Maturing a nanobody against Thermoplasmata NAD(P)H-hydrate dehydratase

The target is NAD(P)H-hydrate dehydratase from Thermoplasmata, an enzyme that helps repair damaged, hydrated forms of the cofactors NADH and NADPH. The sequence used here may be one domain of it.

Target sequence: MEALKNLDCCGNVVFTPHAGEFKKLTGIKLPNDLEKRKEIVRKEAEKRNAVILLKGAIDIISDGKHIKLNRIHNEAMTVGGTGDVLAGIAVALLSKGIKPFNSACMAAFINGMAGNMAFEEKSYGMLASDIIEKIPEVIKEYVE

The binder is a nanobody, a single antibody domain that reaches its target mainly through three loops, CDR1, CDR2 and CDR3. Its residues are numbered sequentially along the chain, not by an antibody scheme.

Starting nanobody sequence: EVQLVESGGGLVQAGGSLRLSCVASGISIFFEELAWYRQPPGNERDWVATILFKRTNSADSVKGRFTVSRDNAKNTLYLQMNSLEPEDTATYYCWDYDIEIWGQGTLVTVSS

A model of the two together, with the target as the first chain:
Amino acid sequence: MEALKNLDCCGNVVFTPHAGEFKKLTGIKLPNDLEKRKEIVRKEAEKRNAVILLKGAIDIISDGKHIKLNRIHNEAMTVGGTGDVLAGIAVALLSKGIKPFNSACMAAFINGMAGNMAFEEKSYGMLASDIIEKIPEVIKEYVE
Amino acid sequence: EVQLVESGGGLVQAGGSLRLSCVASGISIFFEELAWYRQPPGNERDWVATILFKRTNSADSVKGRFTVSRDNAKNTLYLQMNSLEPEDTATYYCWDYDIEIWGQGTLVTVSS
């Protein structure tokens, strides 16, 4: 079960469901069509006044007004703890005062890029801890 | 919905400068991998420059003359074009690799 994150002193909440959790949250079974998935995620984010980061082969992030697709990640990132790493990055960014939509987008990018770097070294043998080890390099190389 | 709108094109003499803008809505340009492409009259679209976060890259033909940048507060992508040559004459488009959409283009004509 995905852990819900809420650091709301001034506004929105961030949800990070995969498709099954999204169905439990919303009652909606997501279609395969990307355009339909985008619109459903956008509408549900708008309805809830929250940011939704739908995890999948293509991550879909929306605050109800904006859409971000994240394609940066790999199949090995299904191991236990990878969702916890993503959530941890998002919480850290939220705690720095970064707005919820930006926090979700940045967390998805950092997590995915770090995961790809870890995959390059360990292939399908990578662990969530290998992702954590790469986060500083991603921030230095791409964000700073 | 999601939209990219280019502006700033026009007629300019060779050796001159021009700055193109691409205003985005429905996305935050900060997180997008964005590019400028150009289509010379009667030719295919050619890649010009790409930006992702702080990283930029440009085609060899424009390297040193064109600079891609963005203003996150205005949600706007820019192409600064210096030392323009007649061969730079084209319709310039912005492209978003992540959402996979084009703007409608802005025409640049460089006279000799």
């Amino acid at each position: 079960m995905e852990a819900l994150k809420n650091l709301d002193c001034c506004g929105n909440v961030v949800f990070t469901p995969h498709a099954g959790e999204f169905k439990k949250l919303t009652g909606i079974k997501l279609p395969n069509d990307l355009e339909k998935r985008k619109e459903i995620v956008r509408k549900e984010a708008e309805k809830r006044n929250a940011v939704i980061l739908l995890k999948g082969a293509i991550d879909i992030i929306s605050d109800g007004k904006h859409i971000k697709l994240n394609r940066i990640h790999n199949e090995a990132m299904t191991v236990g703890g990878t969702g916890d790493v993503l959530a941890g990055i998002a919480v850290a960014l939220l705690s720095k005062g970064i707005k919820p939509f930006n926090s979700a987008c940045m967390a998805a990018f950092i997590n995915g890029m770090a995961g790809n770097m870890a995959f390059e070294e360990k292939s399908y043998g990578m662990l969530a801890s290998d992702i954590i080890e790469k986060i500083p390099e991603v921030i230095k190389e791409y964000v700073e | 919905e999601v939209q990219l709108v280019e502006s700033g094109g026009g007629l300019v003499q060779a050796g001159g400068s021009l700055r193109l803008s691409c205003v985005a809505s429905g996305i935050s340009i900060f997180f997008e991998e964005l590019a400028w492409y150009r289509q010379p009259p009667g030719n295919e679209r050619d890649w010009v420059a790409t930006i992702l976060f702080k990283r930029t890259n440009s085609a060899d033909s424009v390297k040193g003359r064109f600079t891609v940048s963005r203003d996150n507060a205005k949600n706007t992508l820019y192409l600064q074009m210096n030392s323009l040559e007649p061969e730079d004459t084209a319709t310039y488009y912005c492209w978003d690799y992540d959402i996979e959409i084009w703007g409608q283009g802005t025409l640049v004509t460089v006279s000799s």

The structures here are predicted, and every verdict on binding is computed from them; nothing has been measured.

In its modelled pose, the starting design lies across three parts of the target: a strand at Ile67, Lys68 and Leu69; a helix carrying Asn102, Cys105, Met106 and Phe109; and the chain's end, from Lys140 to Glu144. CDR1 covers the strand and the near side of the helix. There the binder's Phe31 sits among Lys68, Asn102, Cys105 and Met106, while its Glu32 forms a salt bridge with Lys68. CDR2 spans the helix and the chain's end, with Phe53 on Met106 and Phe109, and Arg55 paired with Glu141. CDR3 adds Asp98, which also pairs with Lys68, and Ile99, which rests on Leu69. At the edge, the binder's Glu1 lies near the target's Glu39, a pairing of like charges.

Each candidate below carries one or two replacements in the current best design, called the template. A candidate becomes the new template only if its predicted binding is better.

1. The first candidate is Ser28Val, in CDR1. Serine 28 is a small polar residue that makes only slight contact with the target's His66 and Phe101. Predicted binding is improved, and Val28 enters the template. Valine now rests firmly against both His66 and Phe101. A likely reason is that its greasy side chain suits the aromatic surface of Phe101 better than serine's hydroxyl does.

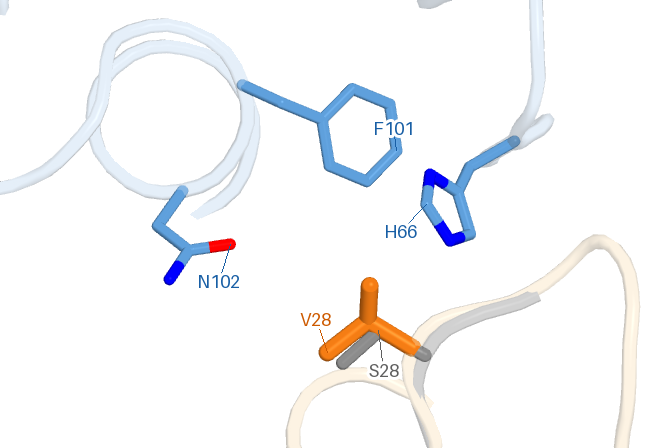
Close-up of Ser28Val, with the old side chain in gray, the new one in orange, and the target's His66, Phe101 and Asn102 in blue. Throughout, dashed lines are the polar contacts of just the one model drawn; the discussion ignores those that don't recur across predictions.

2. Next comes Phe30Val, also in CDR1. In the template, Phe30 lies against Met106 on the target's helix. Predicted binding is essentially unchanged, so the template keeps Phe30. The smaller valine has no lasting contact with the target. Since losing the touch on Met106 costs nothing noticeable, that contact probably contributes little to the predicted binding.

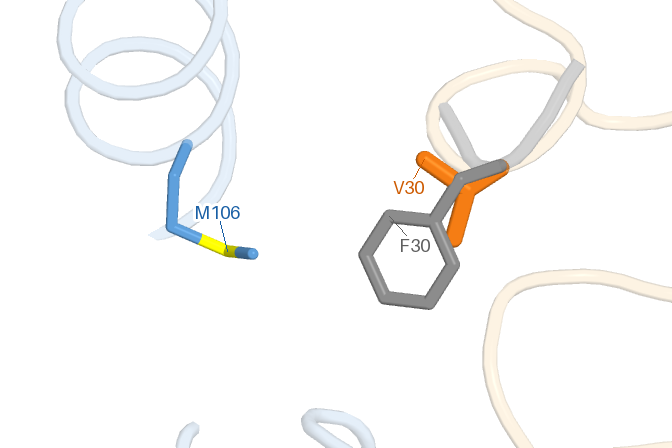
Close-up of Phe30Val beside the target's Met106.

3. This candidate joins Phe30Leu + Arg55Phe. Phe30 again starts out against Met106, while Arg55, in CDR2, forms a salt bridge with the target's Glu141 and lies along Tyr142. The pair is expected to hurt badly, and the template stands. Leu30 finds no steady contact. Phe55 still lies on Tyr142 but has no charge to offer Glu141, and the neighboring Lys54 loses its packing on Glu141 as well. The lost charge pairing is a plausible cause, though the pair does not separate the two replacements.

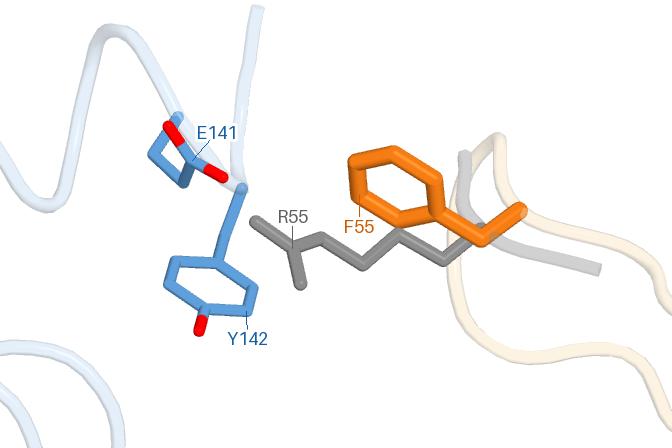
Close-up of Arg55Phe next to the target's Glu141 and Tyr142.

4. Here the candidate is Gly26Ser + Phe53Met. Gly26, in CDR1, meets Ile67 through a hydrogen bond between the two backbones. Phe53, in CDR2, packs against Met106, Phe109 and Tyr142. The model predicts improved binding, and both replacements are carried forward. Ser26 keeps the backbone bond, and Met53 keeps all three of its neighbors. Nearby, Leu52 now packs on Phe109, and Lys54 gains a backbone-to-backbone hydrogen bond with Tyr142. Methionine is greasy and flexible, which may help it settle here, but the gain belongs to the pair.

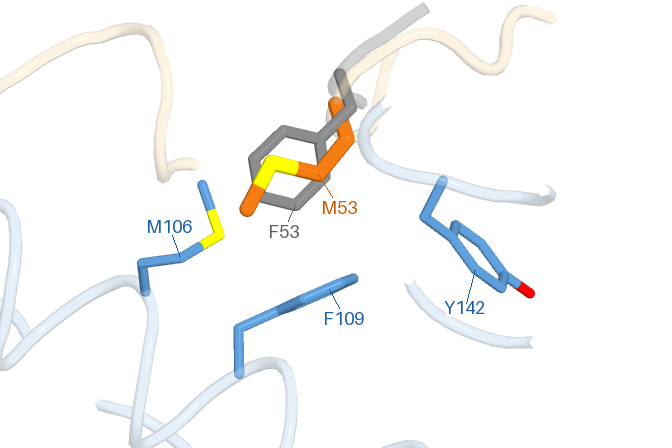
Close-up of Phe53Met with the target's Met106, Phe109 and Tyr142.

5. Two greasy residues change together in Ile27Val + Leu52Met. Ile27, in CDR1, packs on the target's Ile67; Leu52, in CDR2, packs on Phe109. Predicted binding falls sharply, and the template is kept. Neither new side chain is placed with enough certainty to read its contacts. Valine is slightly smaller than isoleucine and may fill the space by Ile67 less well, but the share of each replacement remains unknown.

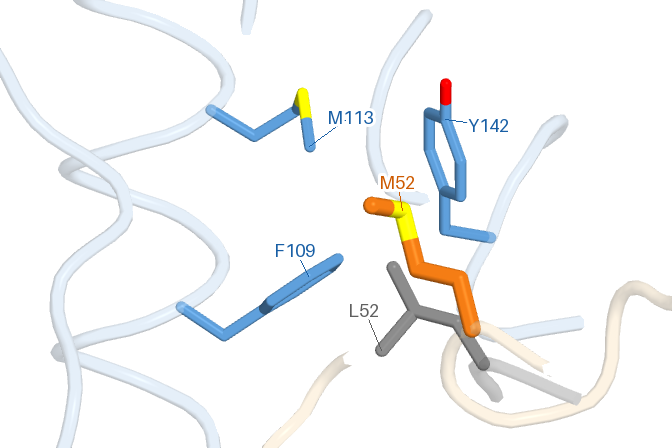
Close-up of Leu52Met with the target's Phe109, Met113 and Tyr142.

6. The replacement Arg55Lys returns to the CDR2 position that pairs with Glu141 and lies on Tyr142. One positively charged residue takes the place of another. Binding is predicted to stay about the same, so Arg55 remains in the template. Lys55 keeps the salt bridge to Glu141 and packs on both Glu141 and Tyr142. The result fits the idea that a positive charge matters more here than the exact shape of the group carrying it.

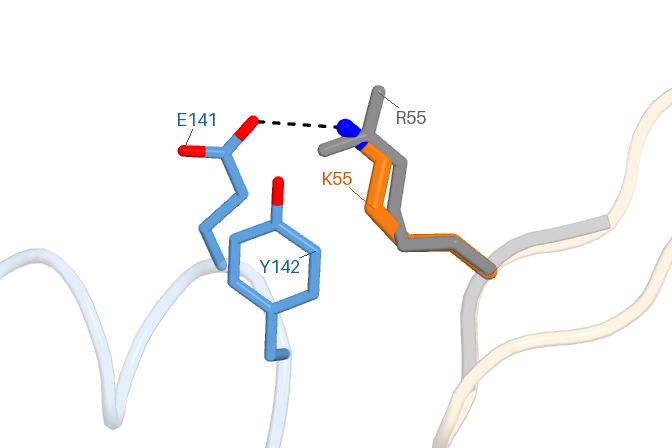
Close-up of Arg55Lys beside the target's Glu141 and Tyr142.

7. This candidate combines Ser26Phe + Met53Ile. Ser26 holds its backbone bond to Ile67, and Met53 touches Met106, Phe109 and Tyr142. The combination is expected to hurt, plainly though not drastically, and is set aside. Phe26 keeps the backbone bond and adds packing on Lys65, but Ile53 reaches only Phe109. Contacts made by Ile27, Leu52 and the backbone of Lys54 disappear too. Isoleucine is stiffer than methionine, which may explain its shorter list of neighbors; the effect of the bulky Phe26 cannot be told apart.

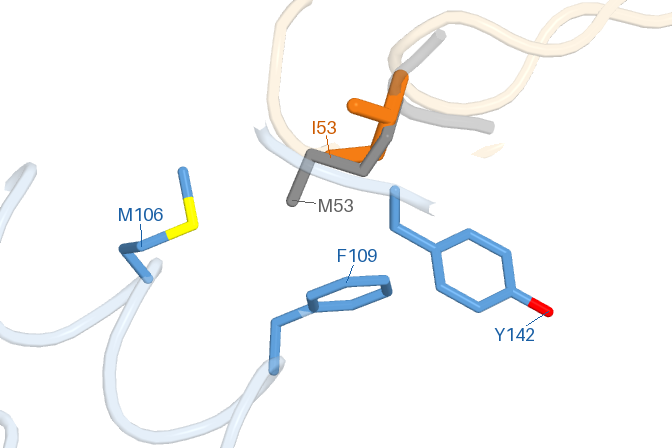
Close-up of Met53Ile with the target's Met106, Phe109 and Tyr142.

8. Both replacements in Leu52Glu + Arg55Ser fall in CDR2. Leu52 packs on Phe109, and Arg55 holds its salt bridge to Glu141 while lying on Tyr142. Predicted binding is greatly reduced, leaving the template as it was. The positions of both new side chains are uncertain. By chemistry alone, glutamate puts a charge where a greasy residue met an aromatic ring, and serine cannot supply the positive charge that Glu141 had as a partner. Either change could be responsible, or both.

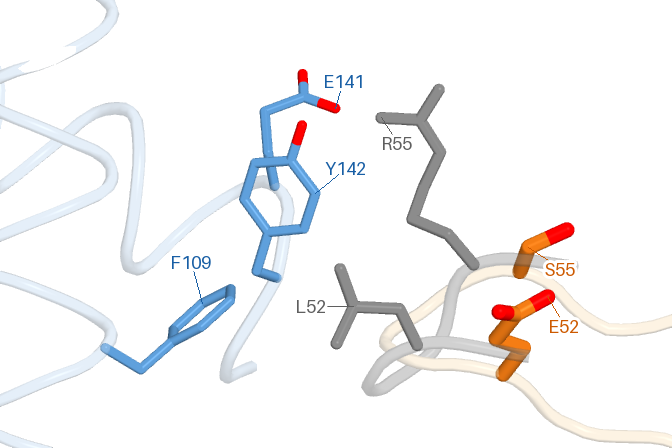
Close-up of Leu52Glu and Arg55Ser with the target's Phe109, Glu141 and Tyr142.

9. A single replacement, Glu32Tyr, tests the CDR1 residue that forms a salt bridge with the target's Lys68. The computed outcome is a large loss of binding, so Glu32 stays. Tyr32 is far from idle: it packs on Lys68 and its side chain hydrogen-bonds to the backbone of the strand from Ile67 to Leu69. Yet Ile27 and Phe30 lose their packing, and Lys54 loses its bond to the backbone of Lys140. Tyrosine carries no negative charge to answer Lys68, and the new contacts apparently do not make up for that.

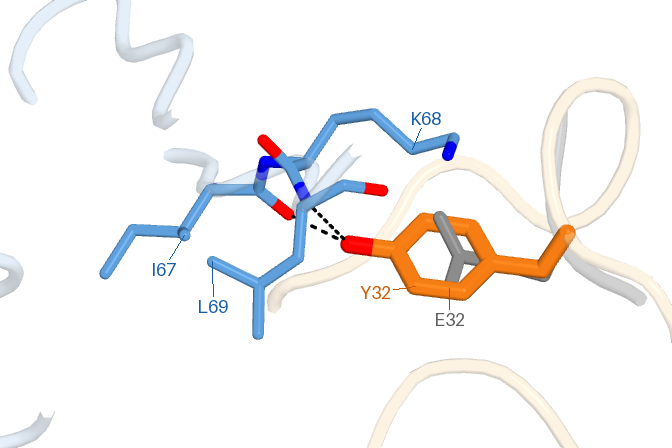
Close-up of Glu32Tyr along the target's Ile67, Lys68 and Leu69.

10. The next pair is Phe30Asn + Leu52Met. Phe30 touches Met106, and Leu52 rests on Phe109. Predicted binding is again strongly reduced, and neither replacement is kept. Asn30 makes no steady contact, whereas Met52 packs on Phe109 and also reaches Tyr142. Elsewhere, Ile27 loses its hold on Ile67. The direct contacts at position 52 look sound, so they do not explain the size of the drop, and the pair leaves its source open.

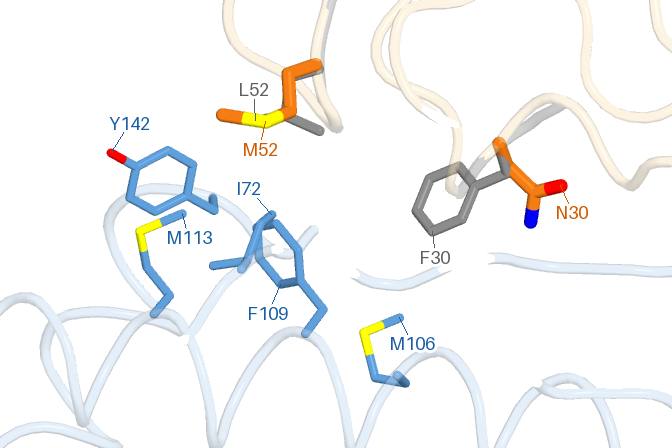
Close-up of Phe30Asn and Leu52Met with the target's Ile72, Met106, Phe109, Met113 and Tyr142.

11. This candidate links CDR1 and CDR3 through Ile27Tyr + Glu100Asp. Ile27 packs on Ile67, while Glu100 lies against the target's Arg71 and forms a salt bridge with it. The pair is expected to hurt severely, and the template does not change. Neither new side chain has a dependable position. Aspartate keeps the negative charge but is shorter, and tyrosine is much larger than isoleucine; which of these matters more cannot be settled from the pair.

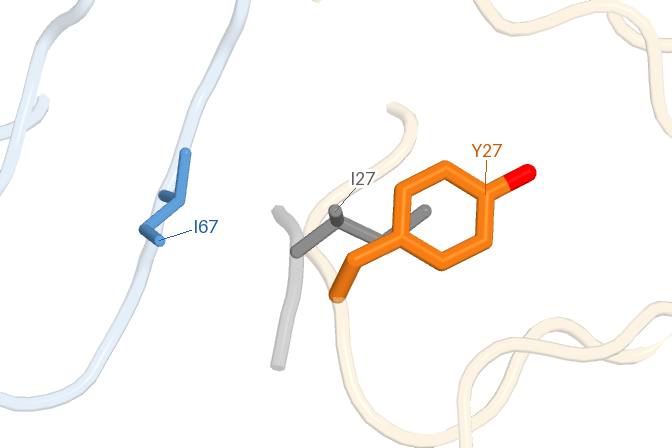
Close-up of Ile27Tyr next to the target's Ile67.

12. With Asp98Leu, attention stays on CDR3. Asp98 forms a salt bridge with Lys68, and its backbone hydrogen-bonds to Arg71. Predicted binding drops steeply, so Asp98 is retained. The new leucine cannot be placed reliably. A neutral, greasy side chain has nothing to pair with the charge on Lys68, which probably accounts for at least part of the loss.

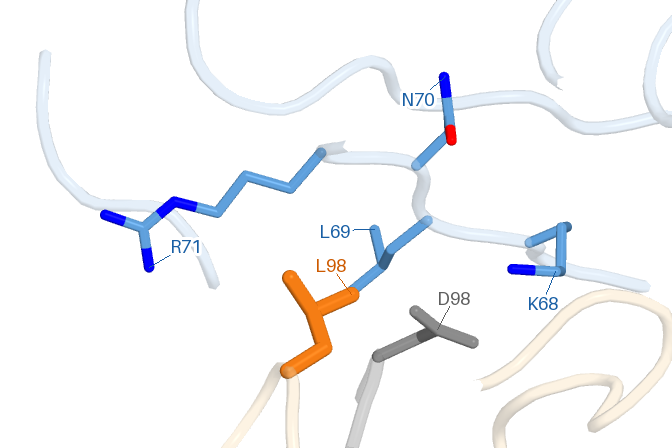
Close-up of Asp98Leu with the target's Lys68, Leu69, Asn70 and Arg71.

13. Two CDR1 replacements arrive together in Ser26Gly + Phe30Gln, the first restoring the starting residue. Ser26 bonds to Ile67 through its backbone, and Phe30 packs on Met106. Predicted binding is improved, and both Gly26 and Gln30 join the template. Gly26 keeps the backbone bond, while Gln30 only grazes Asn102 and Met106. No contact is clearly gained, so the contacts do not explain the improvement, nor can it be assigned to either replacement.

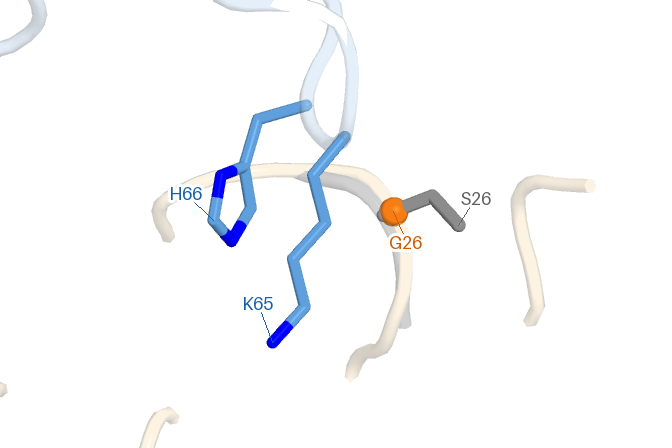
Close-up of Ser26Gly near the target's Lys65 and His66.

14. Phe31Asp alters the CDR1 residue with the most neighbors: Phe31 packs on Lys68, Asn102, Cys105 and Met106, and its backbone hydrogen-bonds to Lys68. The candidate is predicted to bind far less well, and Phe31 stays. Where Asp31 would sit is unclear. Aspartate is small and charged, so it is unlikely to replace the broad greasy surface that phenylalanine lays against Cys105 and Met106.

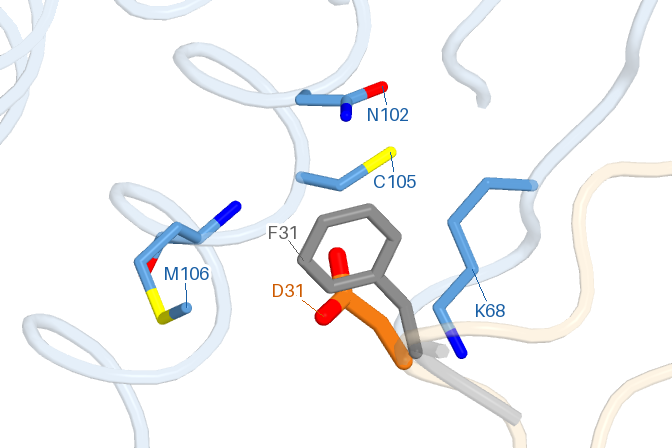
Close-up of Phe31Asp, with the variant laid onto the earlier design's pose, beside the target's Lys68, Asn102, Cys105 and Met106.

15. In Glu33Lys + Glu100Arg, two negative residues become positive. Glu33, in CDR1, has no steady contact with the target, and Glu100, in CDR3, makes only light contact with Arg71 in the present template. The pair is expected to help, and both replacements are carried forward. Lys33 still has no steady contact. Arg100 packs on Arg71 although the two carry like charges, which would normally count against it. The contacts therefore leave the gain unexplained, and it can be credited only to the pair.

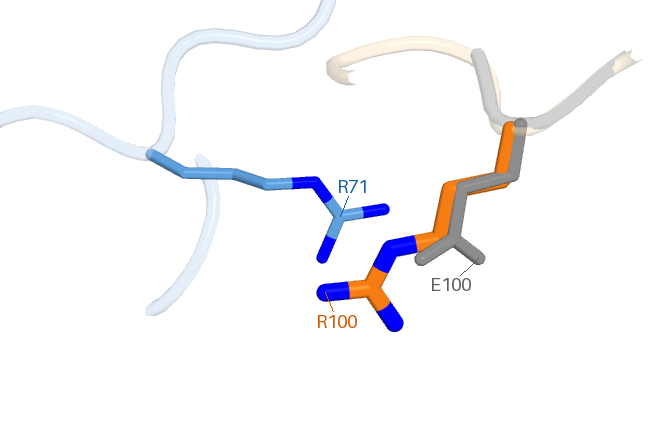
Close-up of Glu100Arg next to the target's Arg71.

16. The pair Phe31Tyr + Ile99Thr touches CDR1 and CDR3. Phe31 has its cluster of Lys68, Asn102, Cys105 and Met106, and Ile99 packs on Leu69. A large drop in predicted binding follows, and the template holds. Tyr31 keeps the backbone bond and most of its neighbors but no longer packs on Lys68. Thr99 still meets Leu69, joined there by Asp98, while Arg100 comes away from Arg71. Both replacements add a polar hydroxyl to a greasy spot, which may be unfavorable, but the modest contact changes do not account for so large a loss.

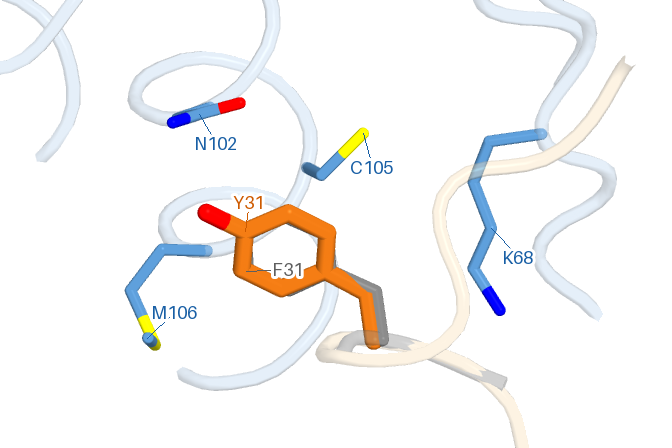
Close-up of Phe31Tyr among the target's Lys68, Asn102, Cys105 and Met106.

17. Here Phe31Asn + Lys54Gly changes CDR1 and CDR2 at once. Phe31 sits in the same cluster. Lys54 packs on Glu141, Tyr142 and Glu144, its side chain bonds to the backbone of Lys140, and its own backbone bonds to that of Tyr142. Predicted binding is much reduced, and both original residues stay. Asn31 keeps its backbone bond to Lys68 and gains a hydrogen bond to Asn102, but packs only on Cys105. Gly54 retains just the backbone bond to Tyr142. Glycine has no side chain to replace lysine's contacts, and asparagine offers less greasy surface than phenylalanine; both losses may count.

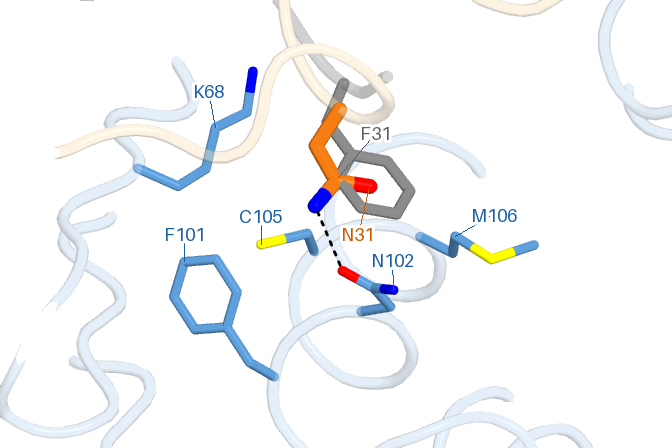
Close-up of Phe31Asn with the target's Lys68, Phe101, Asn102, Cys105 and Met106.

18. Ile27Tyr now appears alone, in a template where Ile27 packs on Ile67. On its own it is expected to hurt badly, and Ile27 remains. Tyr27 only brushes His66 and Ile67. The backbone bonds from Gly26 to Ile67 and from Phe31 to Lys68 are both lost, although Leu52 gains packing on Ile72. Tyrosine is probably too large for this place, upsetting the contacts around it.

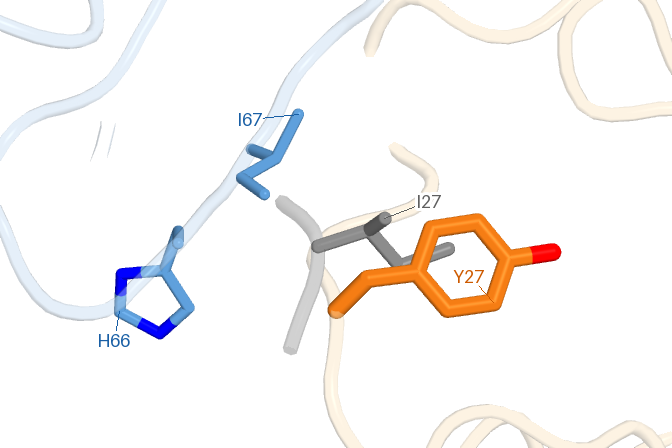
Close-up of Ile27Tyr beside the target's His66 and Ile67.

The best design overall is the candidate formed by Glu33Lys + Glu100Arg. Relative to the start it carries Ser28Val, Phe30Gln, Glu33Lys, Phe53Met and Glu100Arg, and its predicted binding is far better.

Final nanobody sequence: EVQLVESGGGLVQAGGSLRLSCVASGIVIQFEKLAWYRQPPGNERDWVATILMKRTNSADSVKGRFTVSRDNAKNTLYLQMNSLEPEDTATYYCWDYDIRIWGQGTLVTVSS

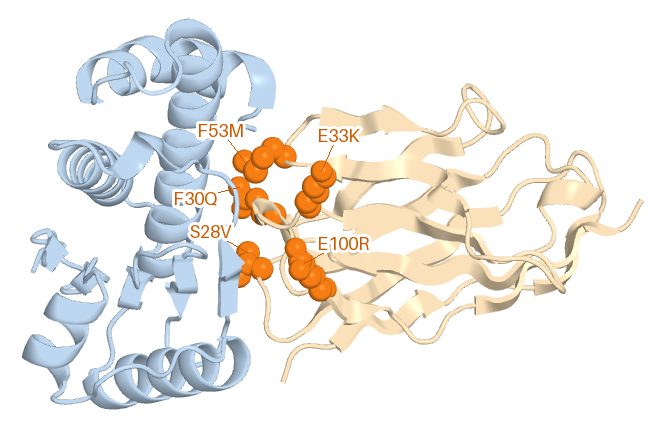
The whole final complex, with the target in pale blue, the binder in pale orange, and the side chains that differ from the start shown as orange spheres.

What this target wants from a binder, as far as the predictions go, is a greasy core framed by well-placed charges. In CDR1, they favor isoleucine at 27, since tyrosine alone is costly there and valine fares badly in a pair. They favor valine over serine at 28, beside His66 and Phe101. Phenylalanine at 31 looks central: aspartate alone is costly, and tyrosine and asparagine both appear in failing pairs.

Charge matters around the target's Lys68, where the predictions favor keeping the binder's Glu32 and Asp98; the neutral replacements tried at each are strongly unfavorable. Near Glu141, they favor a positive residue at 55. Lysine serves about as well as arginine, while phenylalanine and serine occur only in poor pairs.

In CDR2, leucine at 52 and methionine at 53 suit the greasy surface around Phe109, though the evidence comes entirely from pairs. Lysine at 54 has many contacts with the chain's end, and its loss is tested only alongside a change at 31.

Position 30 appears more forgiving: valine alone changes little, and glutamine belongs to a favorable pair, though leucine and asparagine appear in poor ones. Position 26 works mainly through its backbone, and glycine is enough. The benefit of positive residues at 33 and 100 remains a joint, unexplained result. Above all, the predictions advise against removing the charges that face Lys68 or putting a charge in place of Phe31.